# Mutating an antibody Fv against SpoVG

The target is the bacterial putative septation protein SpoVG.

Target sequence: MEVTEVKVFPVQEDRLKAYVTITFDHCFVVRDLKVISGNNGLFVAMPSKKRKDGTYRDMAHPLNNETRQMIESKVLEEYQKEIQKKL

Starting Fv, numbered sequentially along each chain: VH: EVQLVQSGAEVKKPGSSVKVSCKASGGTLKFFAVSWVRQAPGQGLEWMGAILTIFGTANYAQKFQGRVTITADESTSTAYMELSSLRSEDTAVYYCARGGYGGQGSTYWGQGTLVTVSS VL: NFMLTQPHSVSESPGKTVTISCTRSSGNIGDNNVQWYQQRPGSAPTTVIYENSKRPSGVPDRFSGSIDSSSNSASLTISGLKTEDEADYYCQSFDSSTKSRIFGGGTKLTVL

Structure prediction before any mutation:
């Protein structure tokens, strides 16, 4: 399973830096990932919904750390390219 | 595996400045916060400040505000900490530390750089 | 900035369990993640716990972390103590109001 496209939509907010859409194997899309500026650097939050009890549940997520890091690395690289276009 | 390699030990006179480097190999500093932490002889760890490399934005502990400058060079994967107006109480080992993916804090530590301030 | 208070030293025998406390002076311990670092003599620190209770790859599962809102504290627990666990241990958290990383004073663990 390979990430075959990353679309990054930057926003002008303090912590939320972008919305992201990814495509796997040219055939499966996941929307509403986010680039977040956290205390220890940038990371990628999975799409989630807020539940009635105030907690969040991921709607799509990797099942292992290797896949999570691969997705995060590809998204963050594309985010950097996108913000450099606007400089 | 990511490794952080720091510049060598330095001996400095009071009133001078020191600039310590922290080079990443096997990975990048680009998306991560890089912290600088010092440890005086026989003392605990003291946070000095951090930089988020991709934006070039640094935050400093209030104690060091005005004396410390933290920078990074993305092209060489190197972060720098410069401490000015050195005093004998600045004698310490200076560490760099990088965050990890998923927002993890201080996952990788440099080997430390001894800075000795004496007349 | 808030302070993180640790005991100055703790000791215990090989094979036993030790708990190192880290008490936050103001605000809530649960507001920001707590990390724990191990530092052996003459060495750089290494991370043994991040995000309150998670272990980095390569850290034995006999290391565990927790937080307790009622005592406003974090704890590092080391079971099955080995002589190689003899080190200084630091807790660390983040003060959102000053964007500063706060370290505890450190705890010297002796394994007798």

Every structure here is predicted, and every outcome is computed from those structures rather than measured.

## Heavy-chain CDR-H3 and CDR-H1

What happens when heavy-chain Gly103 is mutated to Lys?

Predicted binding stays about the same, so the starting design remains the template, the best design so far on which each variant is built. The Gly103 backbone hydrogen-bonds to target Asn40, whereas Lys rests against target Asn65 and the heavy-chain Gly100 backbone takes over the bond. Heavy-chain Tyr101 leaves target Gln69, Glu72 and Ser73 for target Gly38 and Asn39. The loop seems to trade one set of contacts for another of similar worth.

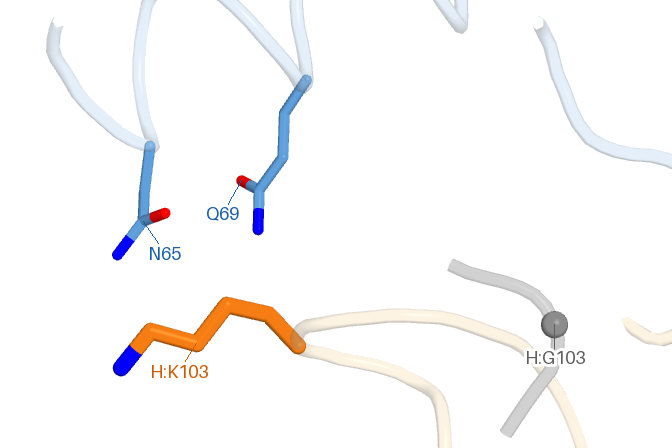
Heavy-chain Gly103 to Lys near target Asn65 and Gln69, with the old binder laid onto the new pose, the old residue gray, the new one orange and target residues blue. Each close-up shows one of several predicted models, with close polar atoms joined by dashes; the description keeps to bonds found in a majority of the models.

How does heavy-chain Phe32 to Ile fare?

It brings a large predicted loss. This CDR-H1 ring only grazes target Asn40 and Gly41, yet with Ile the complex cannot be modelled reliably. Direct contacts do not explain so large an effect; the ring may help hold the loop in shape.

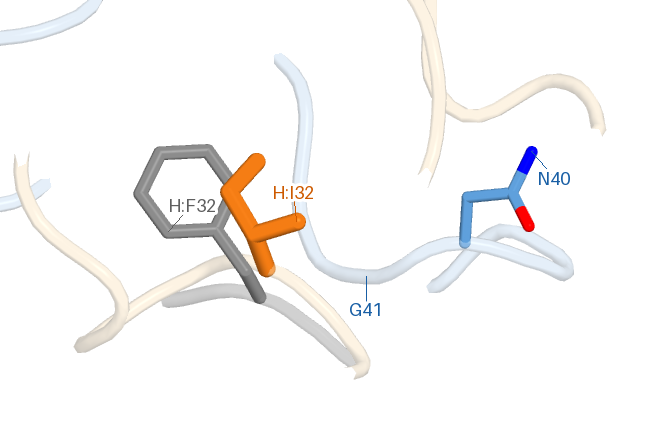
Heavy-chain Phe32 to Ile beside target Asn40 and Gly41.

What does heavy-chain Tyr101 to Asn do?

The mutation is computed to be about neutral and is not kept. Tyr lies against the target helix at Gln69, Glu72 and Ser73, while the smaller Asn just brushes Gln69 and Glu72. Heavy-chain Phe31 meanwhile gains contact with target Gln80. Either that compensates, or the Tyr ring contributes less than its contacts suggest.

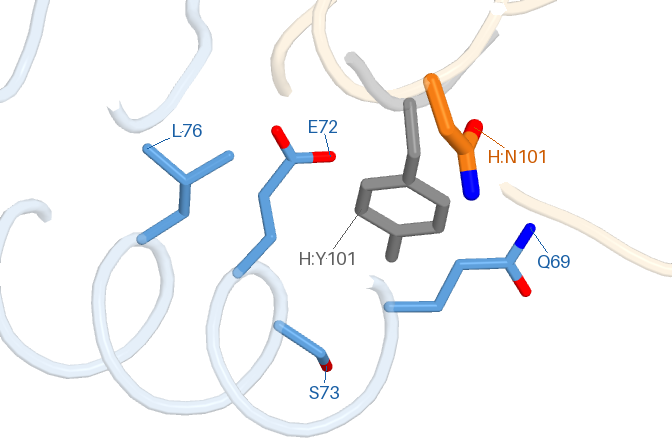
Heavy-chain Tyr101 to Asn with target Gln69, Glu72, Ser73 and Leu76.

## CDR-H2 and light-chain CDR-L3

What comes of heavy-chain Phe55 to Ile?

This variant is computed to be unfavorable. Phe55 sits against target Lys17, Leu42 and Tyr79, but Ile makes only glancing contact with target Lys17, Ser37 and Leu42. Heavy-chain Phe31 also loses its packing against Leu42. Hydrophobicity alone appears insufficient here, probably because the patch suits the reach and flat face of a ring.

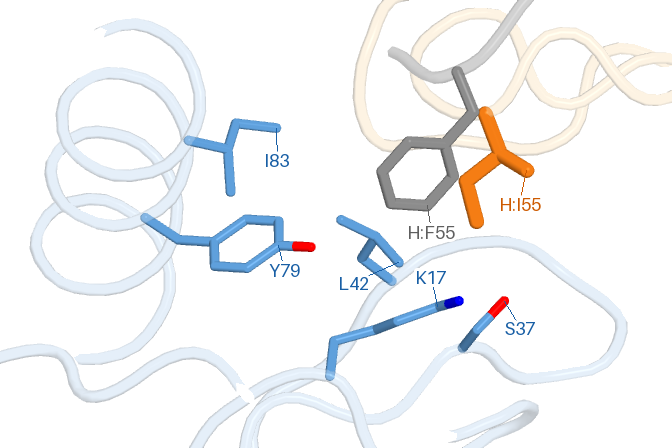
Heavy-chain Phe55 to Ile among target Lys17, Ser37, Leu42, Tyr79 and Ile83.

What if heavy-chain Phe55 to Arg is combined with light-chain Phe94 to Val and light-chain Arg101 to Thr?

Together they give a predicted loss. Arg55 puts a positive charge near target Lys17, where repulsion is likely, and heavy-chain Ile54 loses target Tyr79. In the light chain, Val94 scarcely reaches target Asn39, which Phe94 leans on, and Thr101 gives up the hydrogen bonds from Arg to target Asn40 and the Asn39 backbone. The loss cannot be assigned to any one mutation.

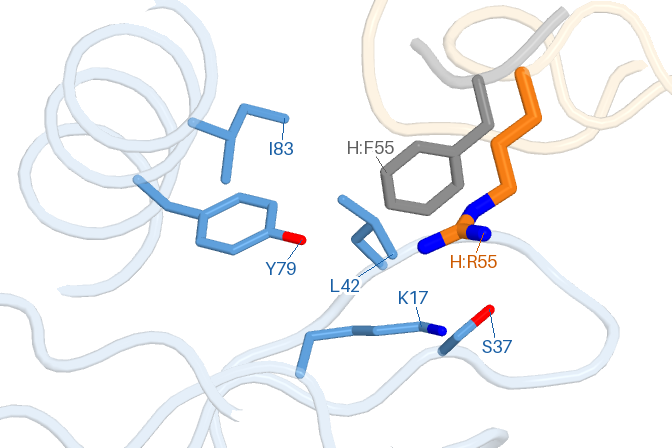
Heavy-chain Phe55 to Arg with target Lys17, Ser37, Leu42, Tyr79 and Ile83.

And heavy-chain Phe55 to Tyr?

There is no appreciable predicted change, and the template keeps Phe. Tyr preserves the ring's contacts with target Lys17, Leu42 and Tyr79 and adds a hydrogen bond to Tyr79. The aromatic ring seems to be what matters, while the new bond may do little more than replace one to water.

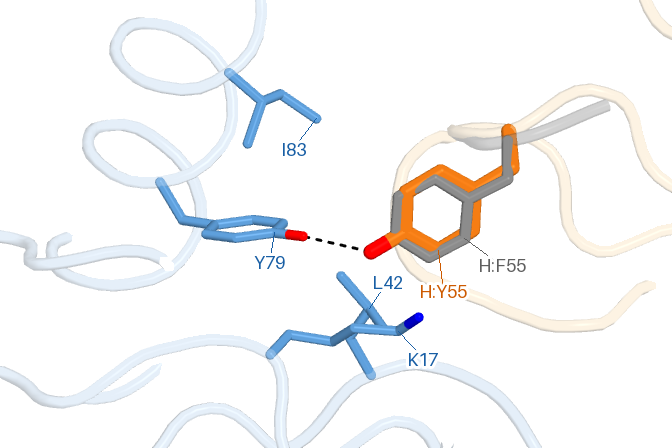
Heavy-chain Phe55 to Tyr beside target Lys17, Leu42, Tyr79 and Ile83.

## The base of CDR-H3 and the CDR-H1 loop

What is the effect of heavy-chain Gly99 to Thr?

It is computed to be strongly unfavorable. Gly99 has only faint contact with target Asn40, and the Thr variant yields no trustworthy binding arrangement to compare. One possibility is that a branched side chain has no room here, or that CDR-H3 needs a backbone shape that Gly adopts more easily.

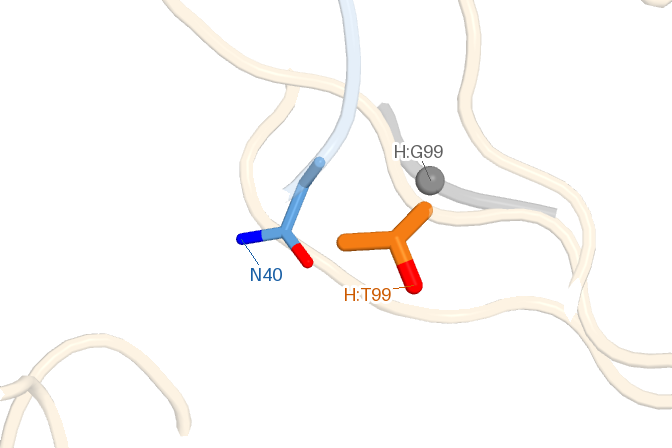
Heavy-chain Gly99 to Thr near target Asn40, with the variant laid onto the earlier design's pose.

How does heavy-chain Phe31 to Val compare with the template?

The result is a predicted loss. Phe31 forms a backbone-to-backbone hydrogen bond with target Leu42 and nestles against target Leu42, Leu76 and Glu77. Val keeps the bond and the leucine contacts but touches target Gln80 in place of Glu77, and the salt bridge from heavy-chain Lys30 to Glu77 disappears. The larger ring may both fill this site better and help position its charged neighbor.

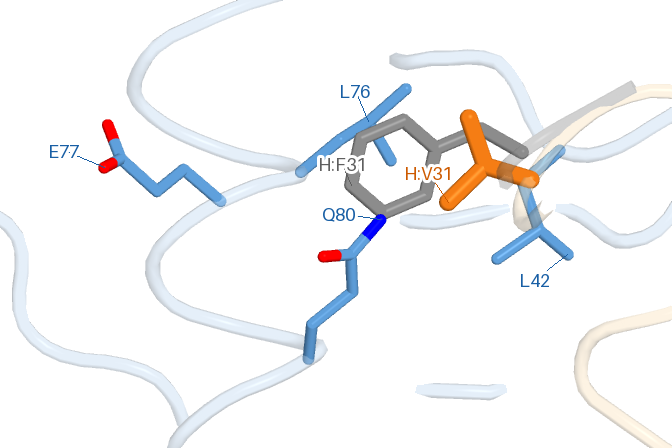
Heavy-chain Phe31 to Val with target Leu42, Leu76, Glu77 and Gln80.

What about heavy-chain Phe31 to Arg?

A large predicted loss follows. Where Phe is seated against target Leu42, Leu76 and Glu77, the Arg variant cannot be placed on the target with confidence. Although Glu77 could in principle pair with Arg, burying a charge beside the leucines probably costs more than that pairing could return.

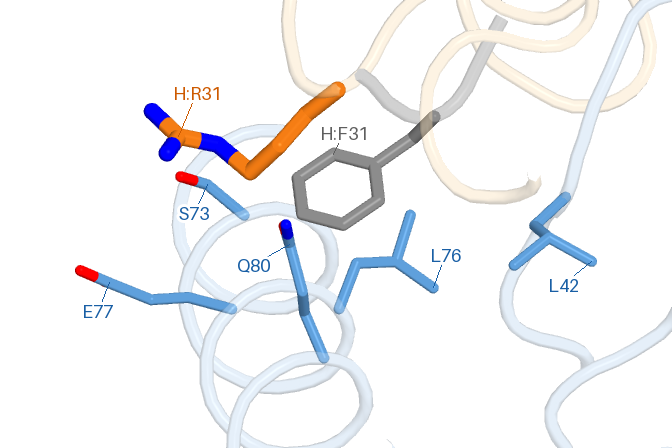
Heavy-chain Phe31 to Arg with target Leu42, Ser73, Leu76, Glu77 and Gln80.

## Around the target's Asn39 to Gly41 loop

What happens with light-chain Arg101 to Ser?

This is a predicted gain, and the variant becomes the template. Arg hydrogen-bonds to target Asn40 and the backbone of target Asn39, while Ser makes no lasting contact with the target. The contacts do not explain the gain, though fitting a bulky, charged Arg against this loop may cost more than its bonds repay.

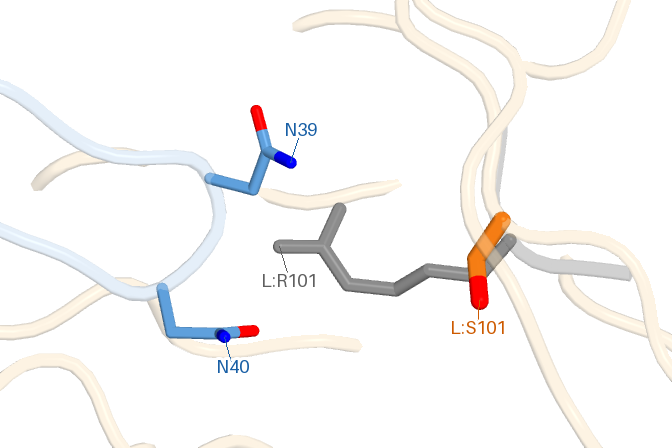
Light-chain Arg101 to Ser near target Asn39 and Asn40.

How do heavy-chain Ala33 to Thr, light-chain Phe94 to His and light-chain Ser101 to Lys fare together?

The combination is computed to be favorable, and all three mutations enter the template. Thr33 retains Ala's backbone hydrogen bond and packing with target Asn40 and adds a hydrogen bond to the backbone of target Gly41. His94 rests on target Asn39 as Phe does, but also hydrogen-bonds to it. Lys101 bonds to target Asn40, which Ser does not, while heavy-chain Leu52 loses contact with Gly41. Polar partners plausibly suit this loop's amides and exposed backbone, but no single mutation can be given the credit.

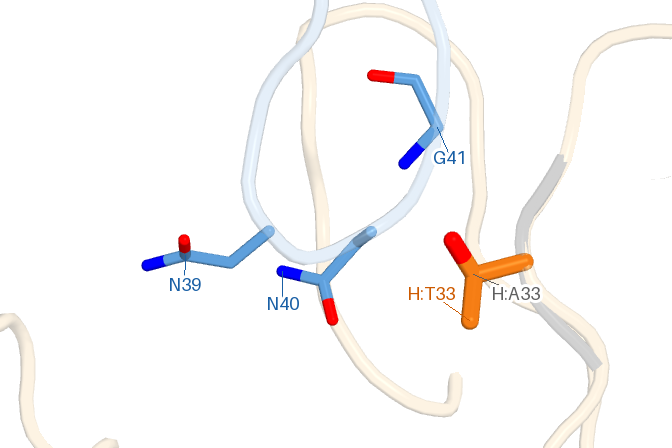
Heavy-chain Ala33 to Thr beside target Asn39, Asn40 and Gly41.

## The tip of CDR-H2 and the flank of CDR-H3

What does heavy-chain Phe55 to Pro do to this template?

It produces a predicted loss. Pro gives up the ring's contacts with target Lys17, Leu42 and Tyr79 and merely skims target Ile83. In the heavy chain, Ile54 also loses target Leu42 and Tyr79, and Tyr101 loses target Gln69. Heavy-chain Leu52 picks up target Gly41 and Leu42, apparently too little to replace an aromatic side chain.

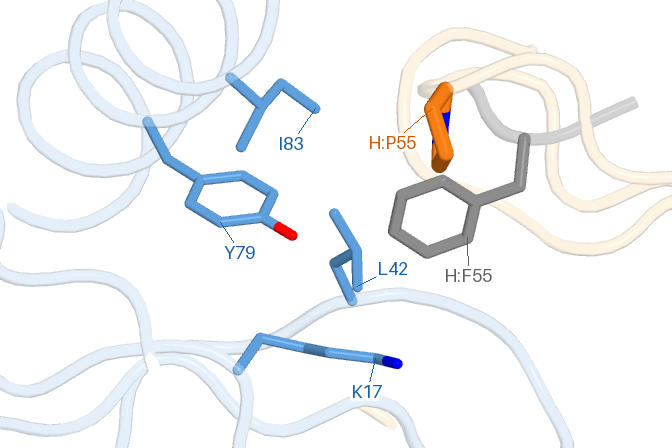
Heavy-chain Phe55 to Pro with target Lys17, Leu42, Tyr79 and Ile83.

How does heavy-chain Ser106 to Pro turn out?

The mutation is computed to be unfavorable. Ser106 lightly touches target Asn40, Pro has no consistent target contact, and heavy-chain Phe55 loses its packing against target Leu42. Since Phe55 lies in another loop, the change in CDR-H3 may alter how the whole Fv sits.

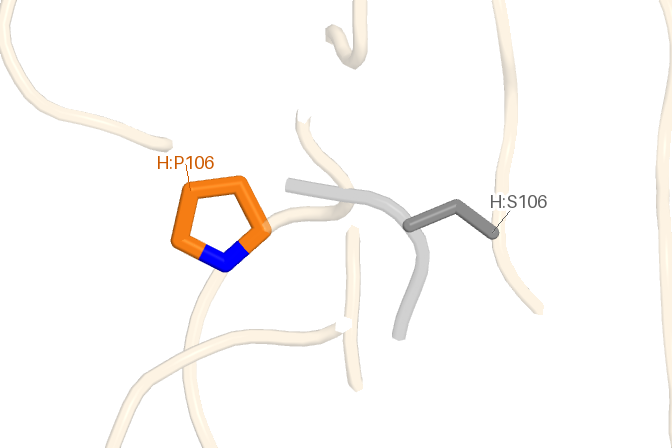
Heavy-chain Ser106 to Pro, with the old binder laid onto the new pose and no target residue close enough to draw.

And heavy-chain Ser106 to Arg?

That too is a predicted loss. Arg finds no stable partner on the target, and heavy-chain Phe55 again parts from target Leu42. Heavy-chain Tyr101 loses target Ser73, while heavy-chain Leu52 gains target Gly41. Similar results from such different replacements suggest that small, polar Ser helps support the loop's shape.

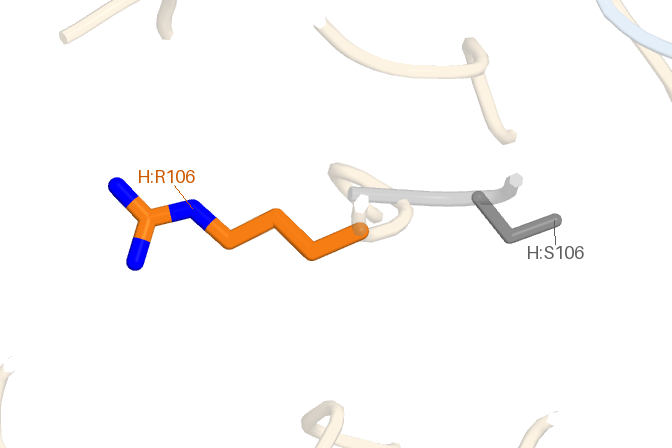
Heavy-chain Ser106 to Arg, with the old binder laid onto the new pose and no target residue within drawing range.

What follows from heavy-chain Ile54 to Pro?

The predicted loss is large. Ile54 fits against target Leu42, Tyr79 and Gln80, of which Pro retains only Gln80. Heavy-chain Lys30, Phe55 and Tyr101 lose packing against target Gln80, Lys17 and Glu72, respectively, although heavy-chain Leu52 gains target Leu42. Pro removes hydrophobic bulk and constrains the backbone, and either could account for the widespread disturbance.

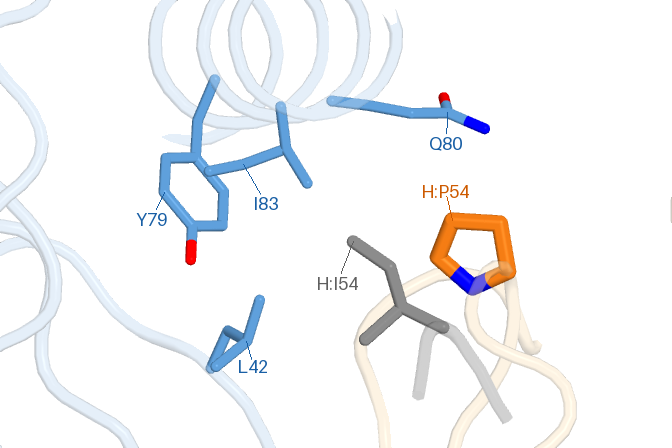
Heavy-chain Ile54 to Pro among target Leu42, Tyr79, Gln80 and Ile83.

## The margins of the interface

What does light-chain Asn32 to His change?

It is computed to be unfavorable. At this CDR-L1 position, both Asn and His make only marginal contact with target Asn39, so the contacts leave the loss unexplained.

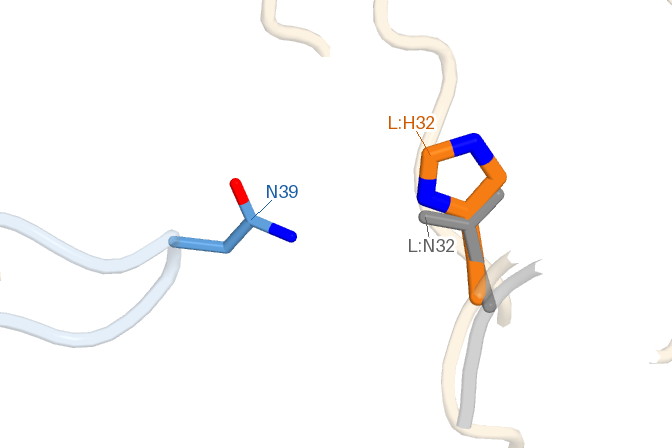
Light-chain Asn32 to His near target Asn39.

What follows from heavy-chain Thr53 to Pro?

It gives a predicted gain and is carried into the template. Neither residue keeps steady contact with the target, but heavy-chain Thr33 acquires a hydrogen bond to the backbone of target Asn39. The benefit is presumably indirect: Pro may stiffen CDR-H2 in a shape that presents the neighboring Ile54 and Phe55, without sacrificing a contacting side chain.

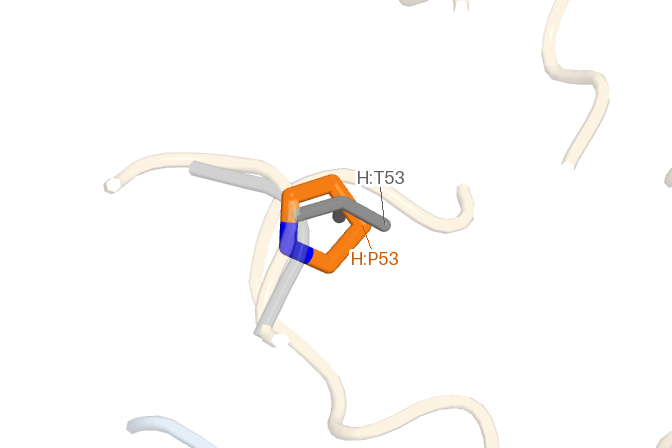
Heavy-chain Thr53 to Pro, with no target residue near enough to show.

How does light-chain Pro56 to Ala fare?

Computed binding is essentially unchanged, and the template keeps Pro. Neither residue at this CDR-L2 position engages the target consistently, which fits the neutral result.

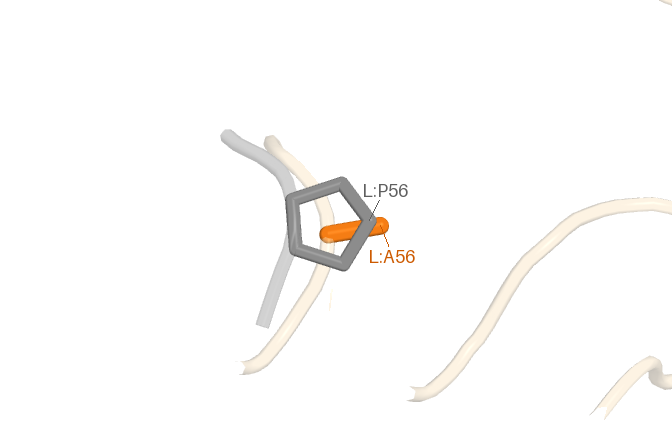
Light-chain Pro56 to Ala, with no target residue close enough to draw.

## The whole interface

Which design comes out best?

It carries heavy-chain Ala33 to Thr and Thr53 to Pro, with light-chain Phe94 to His and Arg101 to Lys, the latter reached by way of Ser. It shows a large predicted gain over the start, and its interface is modelled with confidence.

Final Fv: VH: EVQLVQSGAEVKKPGSSVKVSCKASGGTLKFFTVSWVRQAPGQGLEWMGAILPIFGTANYAQKFQGRVTITADESTSTAYMELSSLRSEDTAVYYCARGGYGGQGSTYWGQGTLVTVSS VL: NFMLTQPHSVSESPGKTVTISCTRSSGNIGDNNVQWYQQRPGSAPTTVIYENSKRPSGVPDRFSGSIDSSSNSASLTISGLKTEDEADYYCQSHDSSTKSKIFGGGTKLTVL

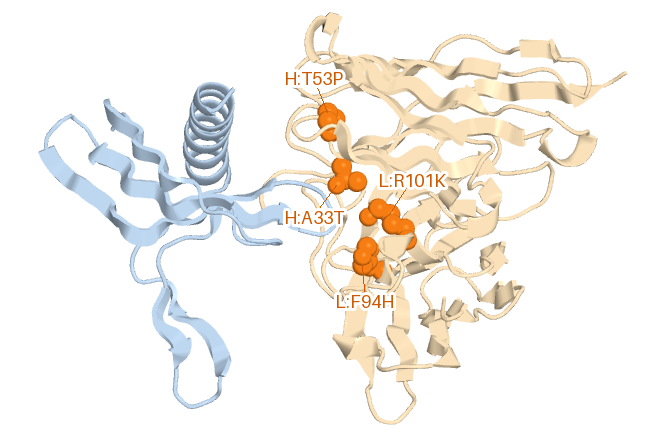
The final complex, with the target pale blue, the binder pale orange and side chains that differ from the start as orange spheres.

What does SpoVG want from a binder?

The predictions favor hydrophobic cover for target Leu42 and the adjacent helix, from Leu76 to Ile83. The heavy chain supplies it with Phe31, Ile54 and an aromatic ring, Phe or Tyr, at position 55. At the rim, heavy-chain Lys30 pairs with target Glu77 and joins heavy-chain Glu74 in hydrogen-bonding to target Gln80, though neither binder position is tested by mutation.

Around target Asn39 to Gly41, the predictions favor heavy-chain Thr33 with light-chain His94 and Lys101 as a hydrogen-bonding set. Bonds alone are no guarantee, since Ser is computed to outperform Arg at light-chain position 101. Behind the contacts, the models prefer heavy-chain Pro53 and favor retaining heavy-chain Phe32, Gly99 and Ser106 and light-chain Asn32. Heavy-chain positions 101 and 103 tolerate the replacements tried.

The predictions argue against a smaller or positively charged side chain at heavy-chain position 31, loss of the aromatic ring at heavy-chain position 55, and Pro in place of heavy-chain Ile54 or Phe55.